Engineer: The target is a DUF6894 family protein from Methylobacterium: MKRDLVEPSIGKQMQRFYFDVQNDEAETDHVGVLCRDLDGVRACAVRTAACIAAEEAALRSHYHIIIIVRNEDGQTVFKTSLHIASV

The starting binder is a nanobody: QVQLQESGGGLVQAGGSLRLSCAASGRTGILNYMGWFRQAPGKEREFVAAIHIVFDQTYDADSVKGRFAISRDNAKNTVYLQMNSLKPEDTAVYYCAASARINLRTVGDSKKYWGQGTQVTVSS

Modelled complex:
């Protein structure tokens, strides 16, 4: 059943994941995003990289963005990178 | 470039309510988070609330939890701060903030876009 206004039970089925950014300076996520599964984790990580890339594209011709995702135990559970090069 | 414009500030009695608005313009498609900070006279700017632009998850400072609610109008690049049960200690200039990066609470101030601020004064 698809319920567009009903949120799932909070806290029991979702976990908090922390999306650290590593580019020319490190940014540590201390707040995190609640995600139900690894598909949600991947979507959030890729969007974060894409948003940063769009911002940086106006300023740089070469840029490397790494998103490292940690679970509540501090363990890395997903990693993605985006390399922008304009020639 | 992203520009942020706040509105809705003013004078209100303790126990009252106000709703702040923040409209984003320019390259708003790069934004990942929008939210609110506040600064009382003589104090450091502090985080109030944030919302993730895609997932609509909200994040509230402990001091406002249960009293303030952040929300977003998907069609208008606008976020709102509903402030209920206002107290004199909520008196501050409220700033809209936005970022392409990680949650507003943890991203550095130089990596945020800022509005000019709107005054909220809560009389006792």
């Amino acid at each position: 059943m698809k319920r567009d206004l009903v949120e799932p039970s909070i806290g029991k089925q979702m976990q908090r994941f922390y999306f650290d950014v590593q580019n020319d300076e490190a940014e540590t996520d201390h707040v995190g995003v609640l995600c139900r599964d690894l598909d949600g984790v991947r979507a959030c990580a890729v969007r974060t990289a894409a948003c940063i890339a769009a911002e940086e594209a106006a300023l740089r011709s070469h840029y490397h963005i790494i998103i490292i995702v940690r679970n509540e135990d501090g363990q890395t559970v997903f990693k993605t990178s985006l390399h922008i090069a304009s020639v | 470039q992203v520009q942020l414009q706040e509105s809705g500030g003013g004078l209100v009695q303790a126990g009252g309510s106000l709703r702040l608005s923040c409209a984003a313009s320019g390259r708003t498609g790069i934004l990942n988070y929008m939210g609110w900070f506040r600064q009382a006279p003589g104090k450091e700017r502090e985080f109030v609330a944030a919302i993730h632009i895609v997932f609509d998850q909200t994040y509230d400072a402990d001091s406002v939890k249960g009293r303030f609610a952040i929300s977003r109008d998907n069609a208008k690049n606008t976020v709102y701060l509903q402030m209920n049960s206002l107290k004199p200690e909520d008196t501050a200039v409220y700033y809209c903030a936005a970022s392409a990066r990680i949650n507003l609470r943890t991203v550095g101030d130089s990596k945020k876009y800022w509005g000019q601020g709107t005054q909220v004064t809560v009389s006792s």

How does it sit?

Analyst: All structures and binding outcomes here are computational estimates, and none has been measured. Numbering is sequential along each chain, with no antibody scheme.

CDR1 lies against a target helix, where binder N32 hydrogen-bonds to target R47 and T48. In CDR2, Q57 and Y59 bond to the backbone of target L34 and G32, respectively. In CDR3, A100 rests on target C51 and E55, while R101 forms salt bridges with target E27, E55 and E56.

Engineer: Would the nanobody bind better or worse after R101M/I102A?

Analyst: Far worse, by prediction. Binder R101 had paired with the target's glutamates, and I102 had leaned on target E27 and D29. The variant cannot be placed reliably, so it has no contacts to compare. Losing the positive charge is a plausible cause, though both mutations could contribute.

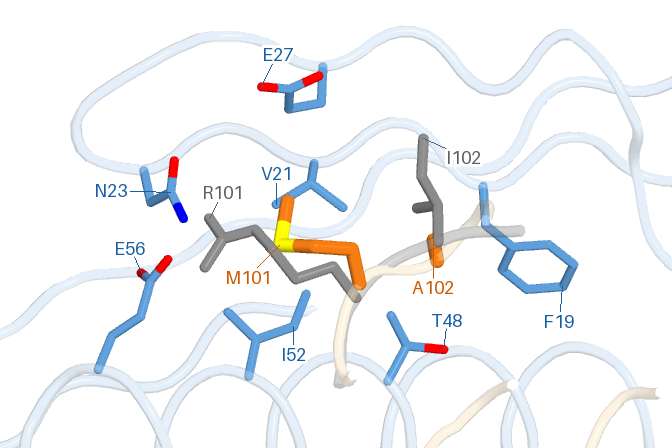
R101M/I102A, with old side chains gray, new ones orange, and target residues including E27, I52 and E56 blue. In every panel, a dashed line is a polar contact in that particular model; the text counts only contacts that most of the models share.

Engineer: Is binding impaired by N32L/T106S?

Analyst: Yes, it is predicted to be impaired. Leucine touches target R47, T48 and C51 but cannot make asparagine's side-chain hydrogen bonds, and serine lets go of target H30. Salt bridges to target E25 and E55 also disappear, and new bonds from binder N103 apparently do not compensate.

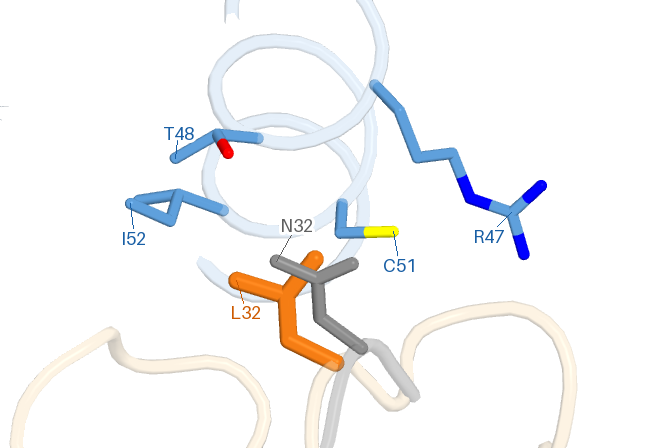
N32L beside target R47, T48 and C51.

Engineer: Would F55M/R101T help or hurt the interaction?

Analyst: Hurt, in the prediction. Threonine bonds to target E27 and still touches I52, but arginine's salt bridges are gone, probably a costly loss on this acidic patch. Methionine meets target V33, where phenylalanine had covered target A43 and C44.

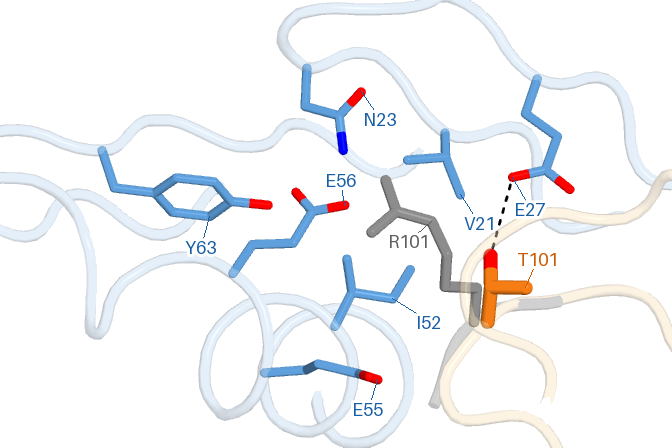
R101T among target E27, I52, E55 and E56.

Engineer: Can I30V/Y59L/Y113L be regarded as beneficial?

Analyst: No, it is expected to be detrimental. The shorter valine only grazes the target helix. The leucines lack the tyrosines' hydroxyls, and the bonds to target E55 and the G32 backbone vanish. Any of these losses could matter.

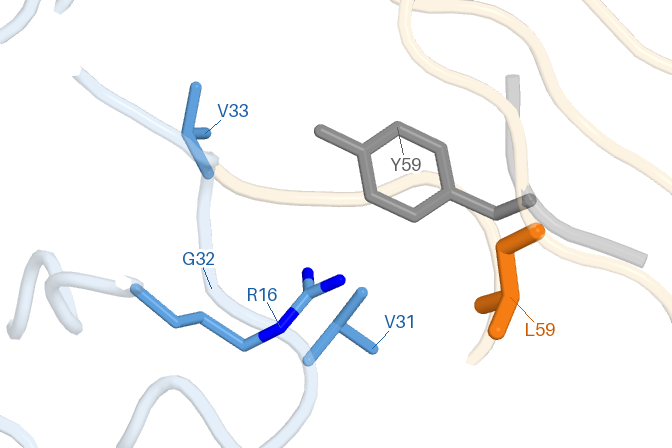
Y59L near target V31, G32 and V33.

Engineer: Is N32R/A100Q neutral as far as binding goes?

Analyst: No, predicted binding is far worse, and no dependable placement emerges. Both original residues are compact and sit against target C51, so two longer side chains may crowd that helix.

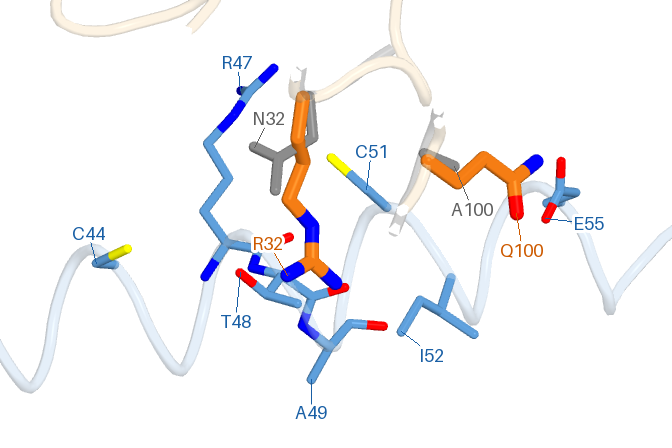
N32R/A100Q laid onto the earlier pose, with target R47, T48, C51 and E55.

Engineer: Is binding better or worse after N32Q/I102T?

Analyst: Better, as modelled, and this variant becomes the reference for further mutations. Glutamine gives up the bond to target R47 but keeps the one to T48, nestling against T48 and C51. Threonine trades contact with target E27 for F19, and may suit neighboring D29 better than the nonpolar isoleucine. Their contributions cannot be separated.

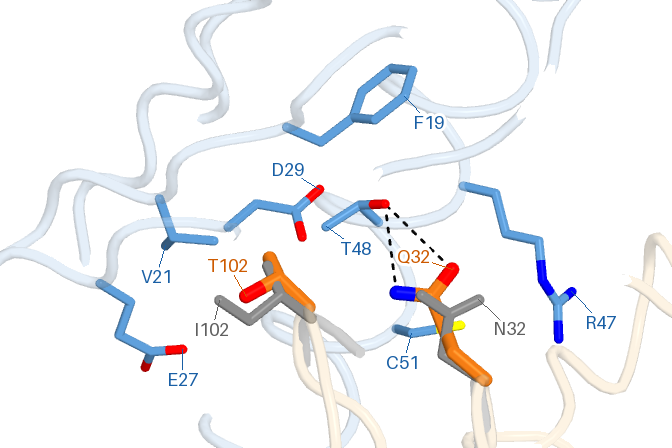
N32Q/I102T with target F19, D29, T48 and C51.

Engineer: Does I30L/F55G/Q57N impair binding?

Analyst: Yes, severely, according to the prediction. Glycine removes the ring that lay on target V33 and C44, and binder R27 loses its bond to the target A54 backbone. Leucine still meets target E55 and asparagine still bonds to target L34, so the missing ring is a reasonable suspect.

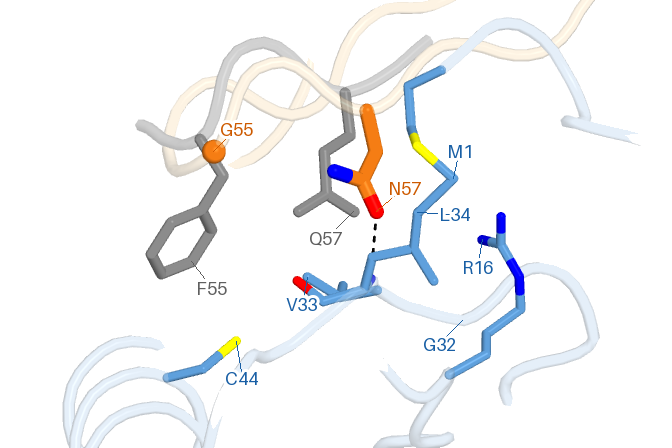
F55G/Q57N near target V33, L34 and C44.

Engineer: Would I30L/Q57N/A100G help or hurt?

Analyst: It is predicted to hurt badly. Glycine only brushes target C51, where alanine had rested, and the nanobody shifts. Binder L30 lands on target A50, and binder Q32 loses its close fit against target T48 and C51. Alanine's methyl may help seat the loop, although Q57N, shared with the previous variant, could also be responsible.

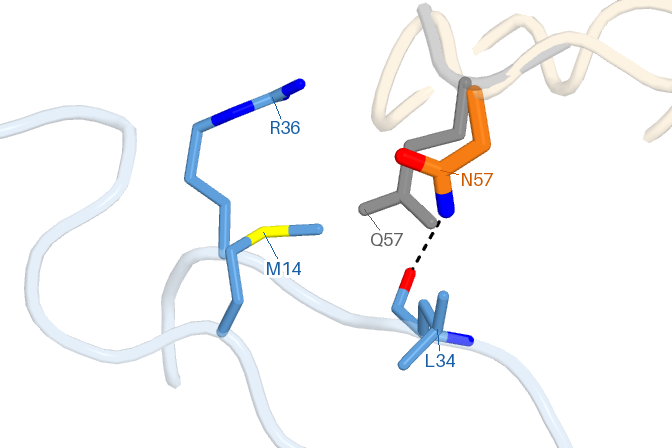
Q57N with target M14, L34 and R36, the old binder laid onto the new pose.

Engineer: Can G29F/I30L be counted as beneficial for engaging the target?

Analyst: Yes, computed binding improves, and this is the new reference. Leucine covers target A54 as well as E55, while phenylalanine only skims the helix. Binder Q1 gains a bond to the target E55 backbone, and binder K111 recovers its salt bridge with target E25. The pair may settle CDR1 more favorably, and I30L is evidently tolerable in this setting.

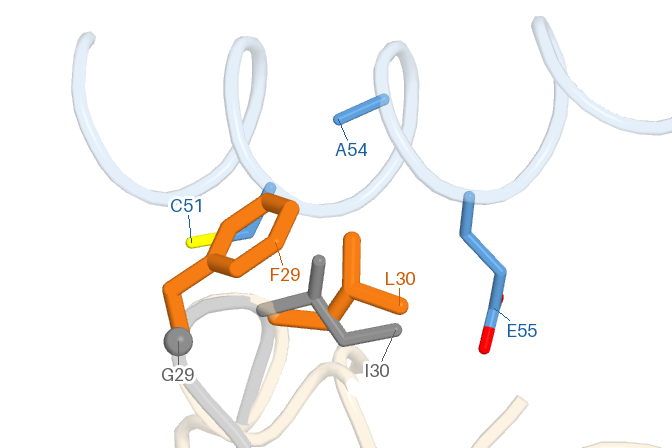
G29F/I30L beside target C51, A54 and E55.

Engineer: Is Y59D/T106D a neutral change?

Analyst: Yes, it is predicted to be about neutral, so the reference stays. Binder D59 keeps tyrosine's contact with target V31, while D106 sits more loosely on target H30 than threonine did. An aromatic ring at binder position 59 seems dispensable here.

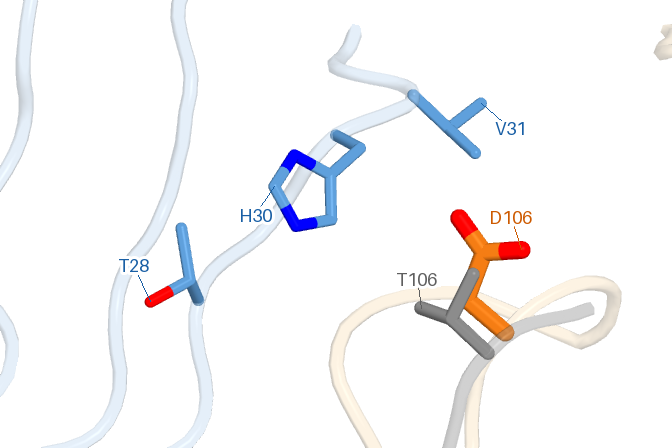
T106D near target T28, H30 and V31.

Engineer: Would it bind better or worse with I53L/T106D?

Analyst: Neither, the predicted binding is similar, and the pair is not kept. Binder position 53 has no stable target contact either way. Aspartate now hydrogen-bonds to target H30, while binder Q32 exchanges its fit against target T48 and C51 for a bond to R47. Gains and losses may cancel.

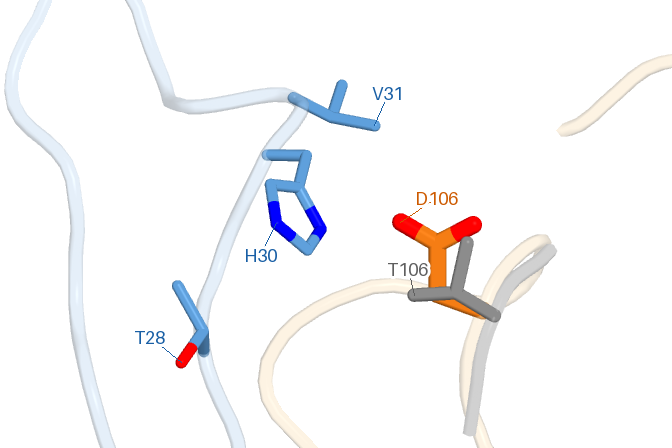
T106D alongside target T28, H30 and V31.

Engineer: Is binding impaired by Q57M/Y59L?

Analyst: Yes, modelled binding falls sharply. Methionine still touches target V33 but loses L34, including the backbone bond made by glutamine's amide. Leucine preserves the contact with target V31. Since binder position 59 tolerated aspartate, Q57M is the likelier cause, though it is not isolated.

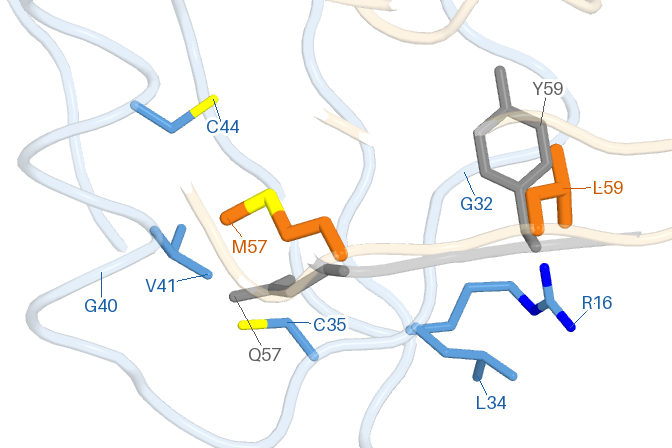
Q57M/Y59L with target G32, L34 and C44, the old binder laid onto the new pose.

Engineer: Does F55A/A100V help or hurt?

Analyst: It is expected to hurt. Alanine hardly reaches target V33 and leaves C44. Valine sits on target I52 and E55 instead of C51, and binder Q32 also comes off target C51. Lost hydrophobic coverage, a branched residue in a tight spot, or both could explain it.

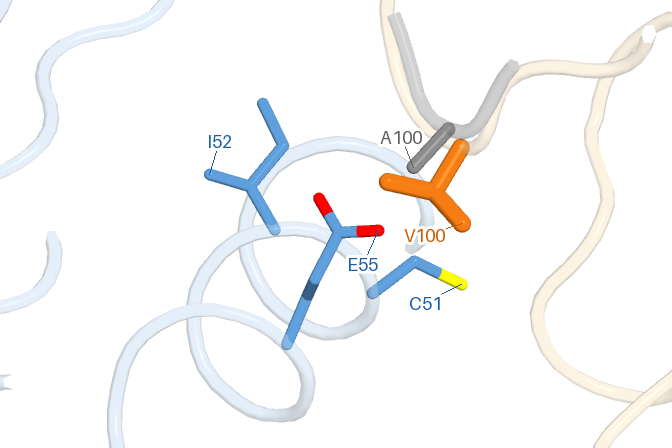
A100V against target C51, I52 and E55.

Engineer: Can F55L/T106D/K112L be regarded as beneficial?

Analyst: Yes, it is predicted to be beneficial, and it becomes the reference. The contacts do not explain why. Binder L55 touches target V33 and C44 more lightly than phenylalanine did, binder D106 only grazes target H30 and V31, and position 112 has no lasting contact before or after.

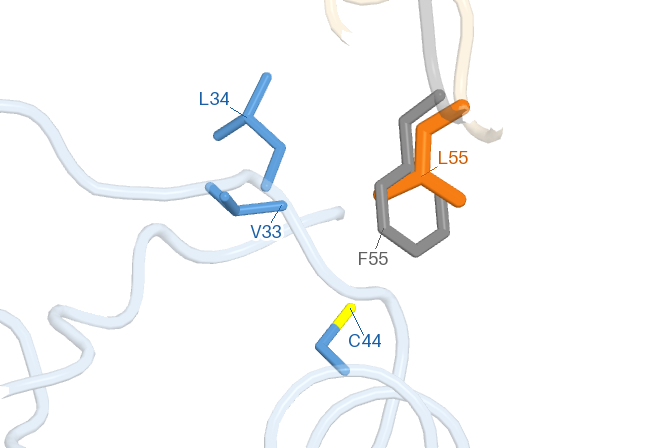
F55L beside target V33, L34 and C44.

Engineer: Is A100G/R101D neutral for binding?

Analyst: No, it is computed to be strongly detrimental, with no trustworthy bound arrangement. Aspartate puts a negative charge where arginine had paired with target E27, E55 and E56, so repulsion is likely. Glycine also removes the methyl that met target C51.

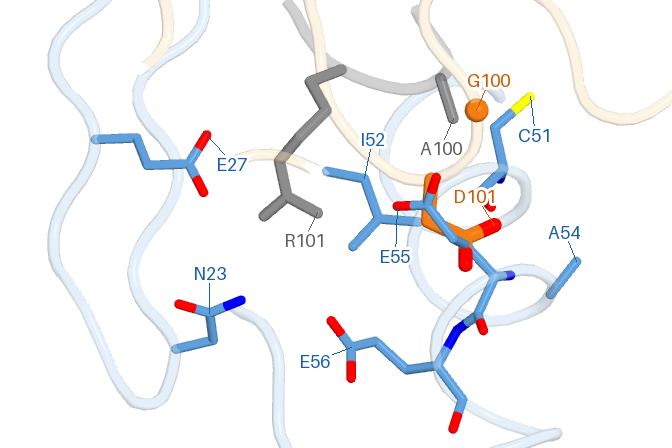
A100G/R101D laid onto the earlier pose, with target E27, C51, E55 and E56.

Engineer: Would binding be better or worse after L30M/R105V/Y113R?

Analyst: Worse, the prediction suggests. Methionine adds contact with target C51, valine stays at the fringe near target V31, and arginine turns tyrosine's hydrogen bond with target E55 into a salt bridge. However, binder Q1 and R27 lose their bonds to the target backbone, and binder T102 leaves target D29. Those losses may outweigh the local gains.

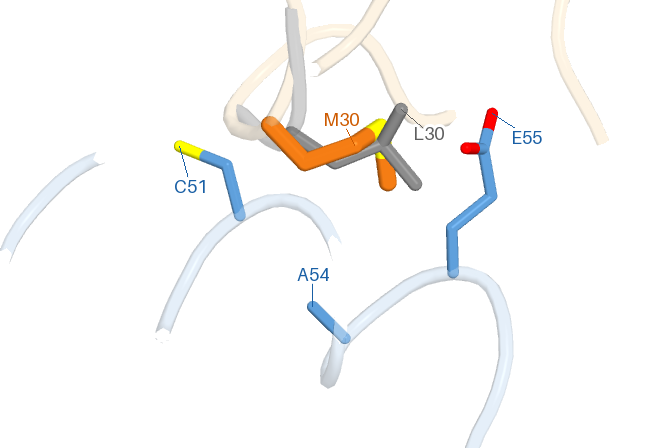
L30M near target C51, A54 and E55.

Engineer: Does F29M/Y59N/D106G impair binding?

Analyst: Yes, predicted binding weakens. Methionine loses phenylalanine's light touch on target A54, asparagine scarcely reaches target V31, and glycine drops the faint contacts with target H30 and V31. Thinner coverage of V31 may matter, since the tolerated aspartate at binder position 59 kept that contact.

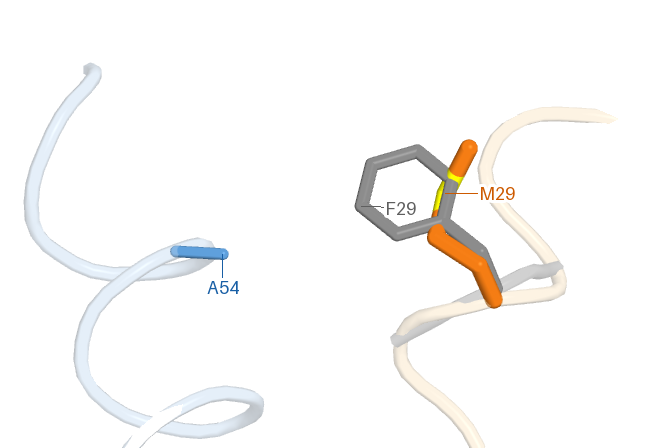
F29M beside target A54.

Engineer: Would L30I/Q32N/R101W help or hurt?

Analyst: Hurt, as modelled. Binder positions 30 and 32 return to their starting residues and contacts. Tryptophan spreads over target V21, E27 and I52 and hydrogen-bonds to E55, but forms no salt bridges. Bulk seems a poor substitute for charge, though the reversions may share the blame.

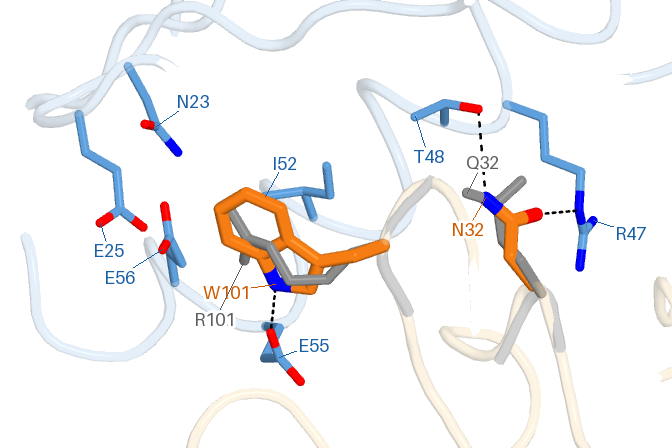
Q32N/R101W with target R47, T48, I52, E55 and E56.

Engineer: Which design comes out best overall?

Analyst: The one carrying G29F/I30L/N32Q/F55L/I102T/T106D/K112L. It is predicted to bind far better than the start, with a confidently modelled interface: QVQLQESGGGLVQAGGSLRLSCAASGRTFLLQYMGWFRQAPGKEREFVAAIHIVLDQTYDADSVKGRFAISRDNAKNTVYLQMNSLKPEDTAVYYCAASARTNLRDVGDSKLYWGQGTQVTVSS

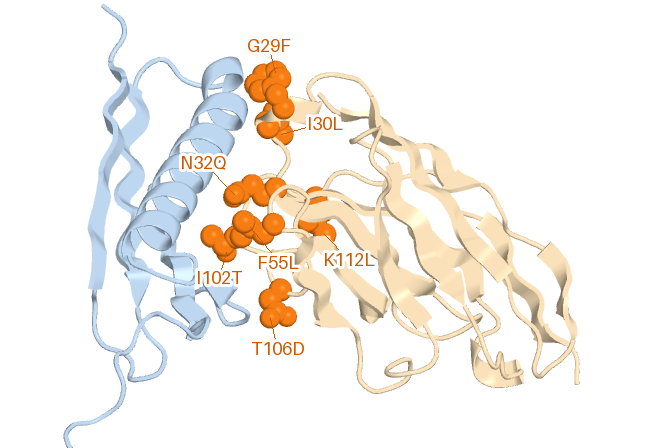
The whole final complex, with the target pale blue, the binder pale orange and side chains that differ from the start as orange spheres.

Engineer: So what does this target want from a binder?

Analyst: Above all, the predictions favor a long, positively charged side chain at binder position 101, reaching target E27, E55 and E56 while lying on I52. Binder K111 and Y113 support it with a salt bridge to target E25 and a hydrogen bond to target E55.

Against the helix around target T48 and C51, they favor a close fit, with alanine at binder position 100 and a hydrogen-bonding amide at 32, glutamine in the best design. That glutamine arrives together with a small polar threonine at 102. Further along the helix, they favor binder F29 and L30 as a pair. In CDR2, they favor Q57 bonding to the target L34 backbone, a side chain at 59 that covers target V31, and leucine or phenylalanine at 55.

The mutations always come in groups, so each single-position preference is an inference. With that caution, the predictions argue against removing or reversing the binder's charge at 101, shrinking or enlarging 100, putting leucine or arginine at 32, replacing Q57 or Y113, and cutting 55 down to alanine or glycine.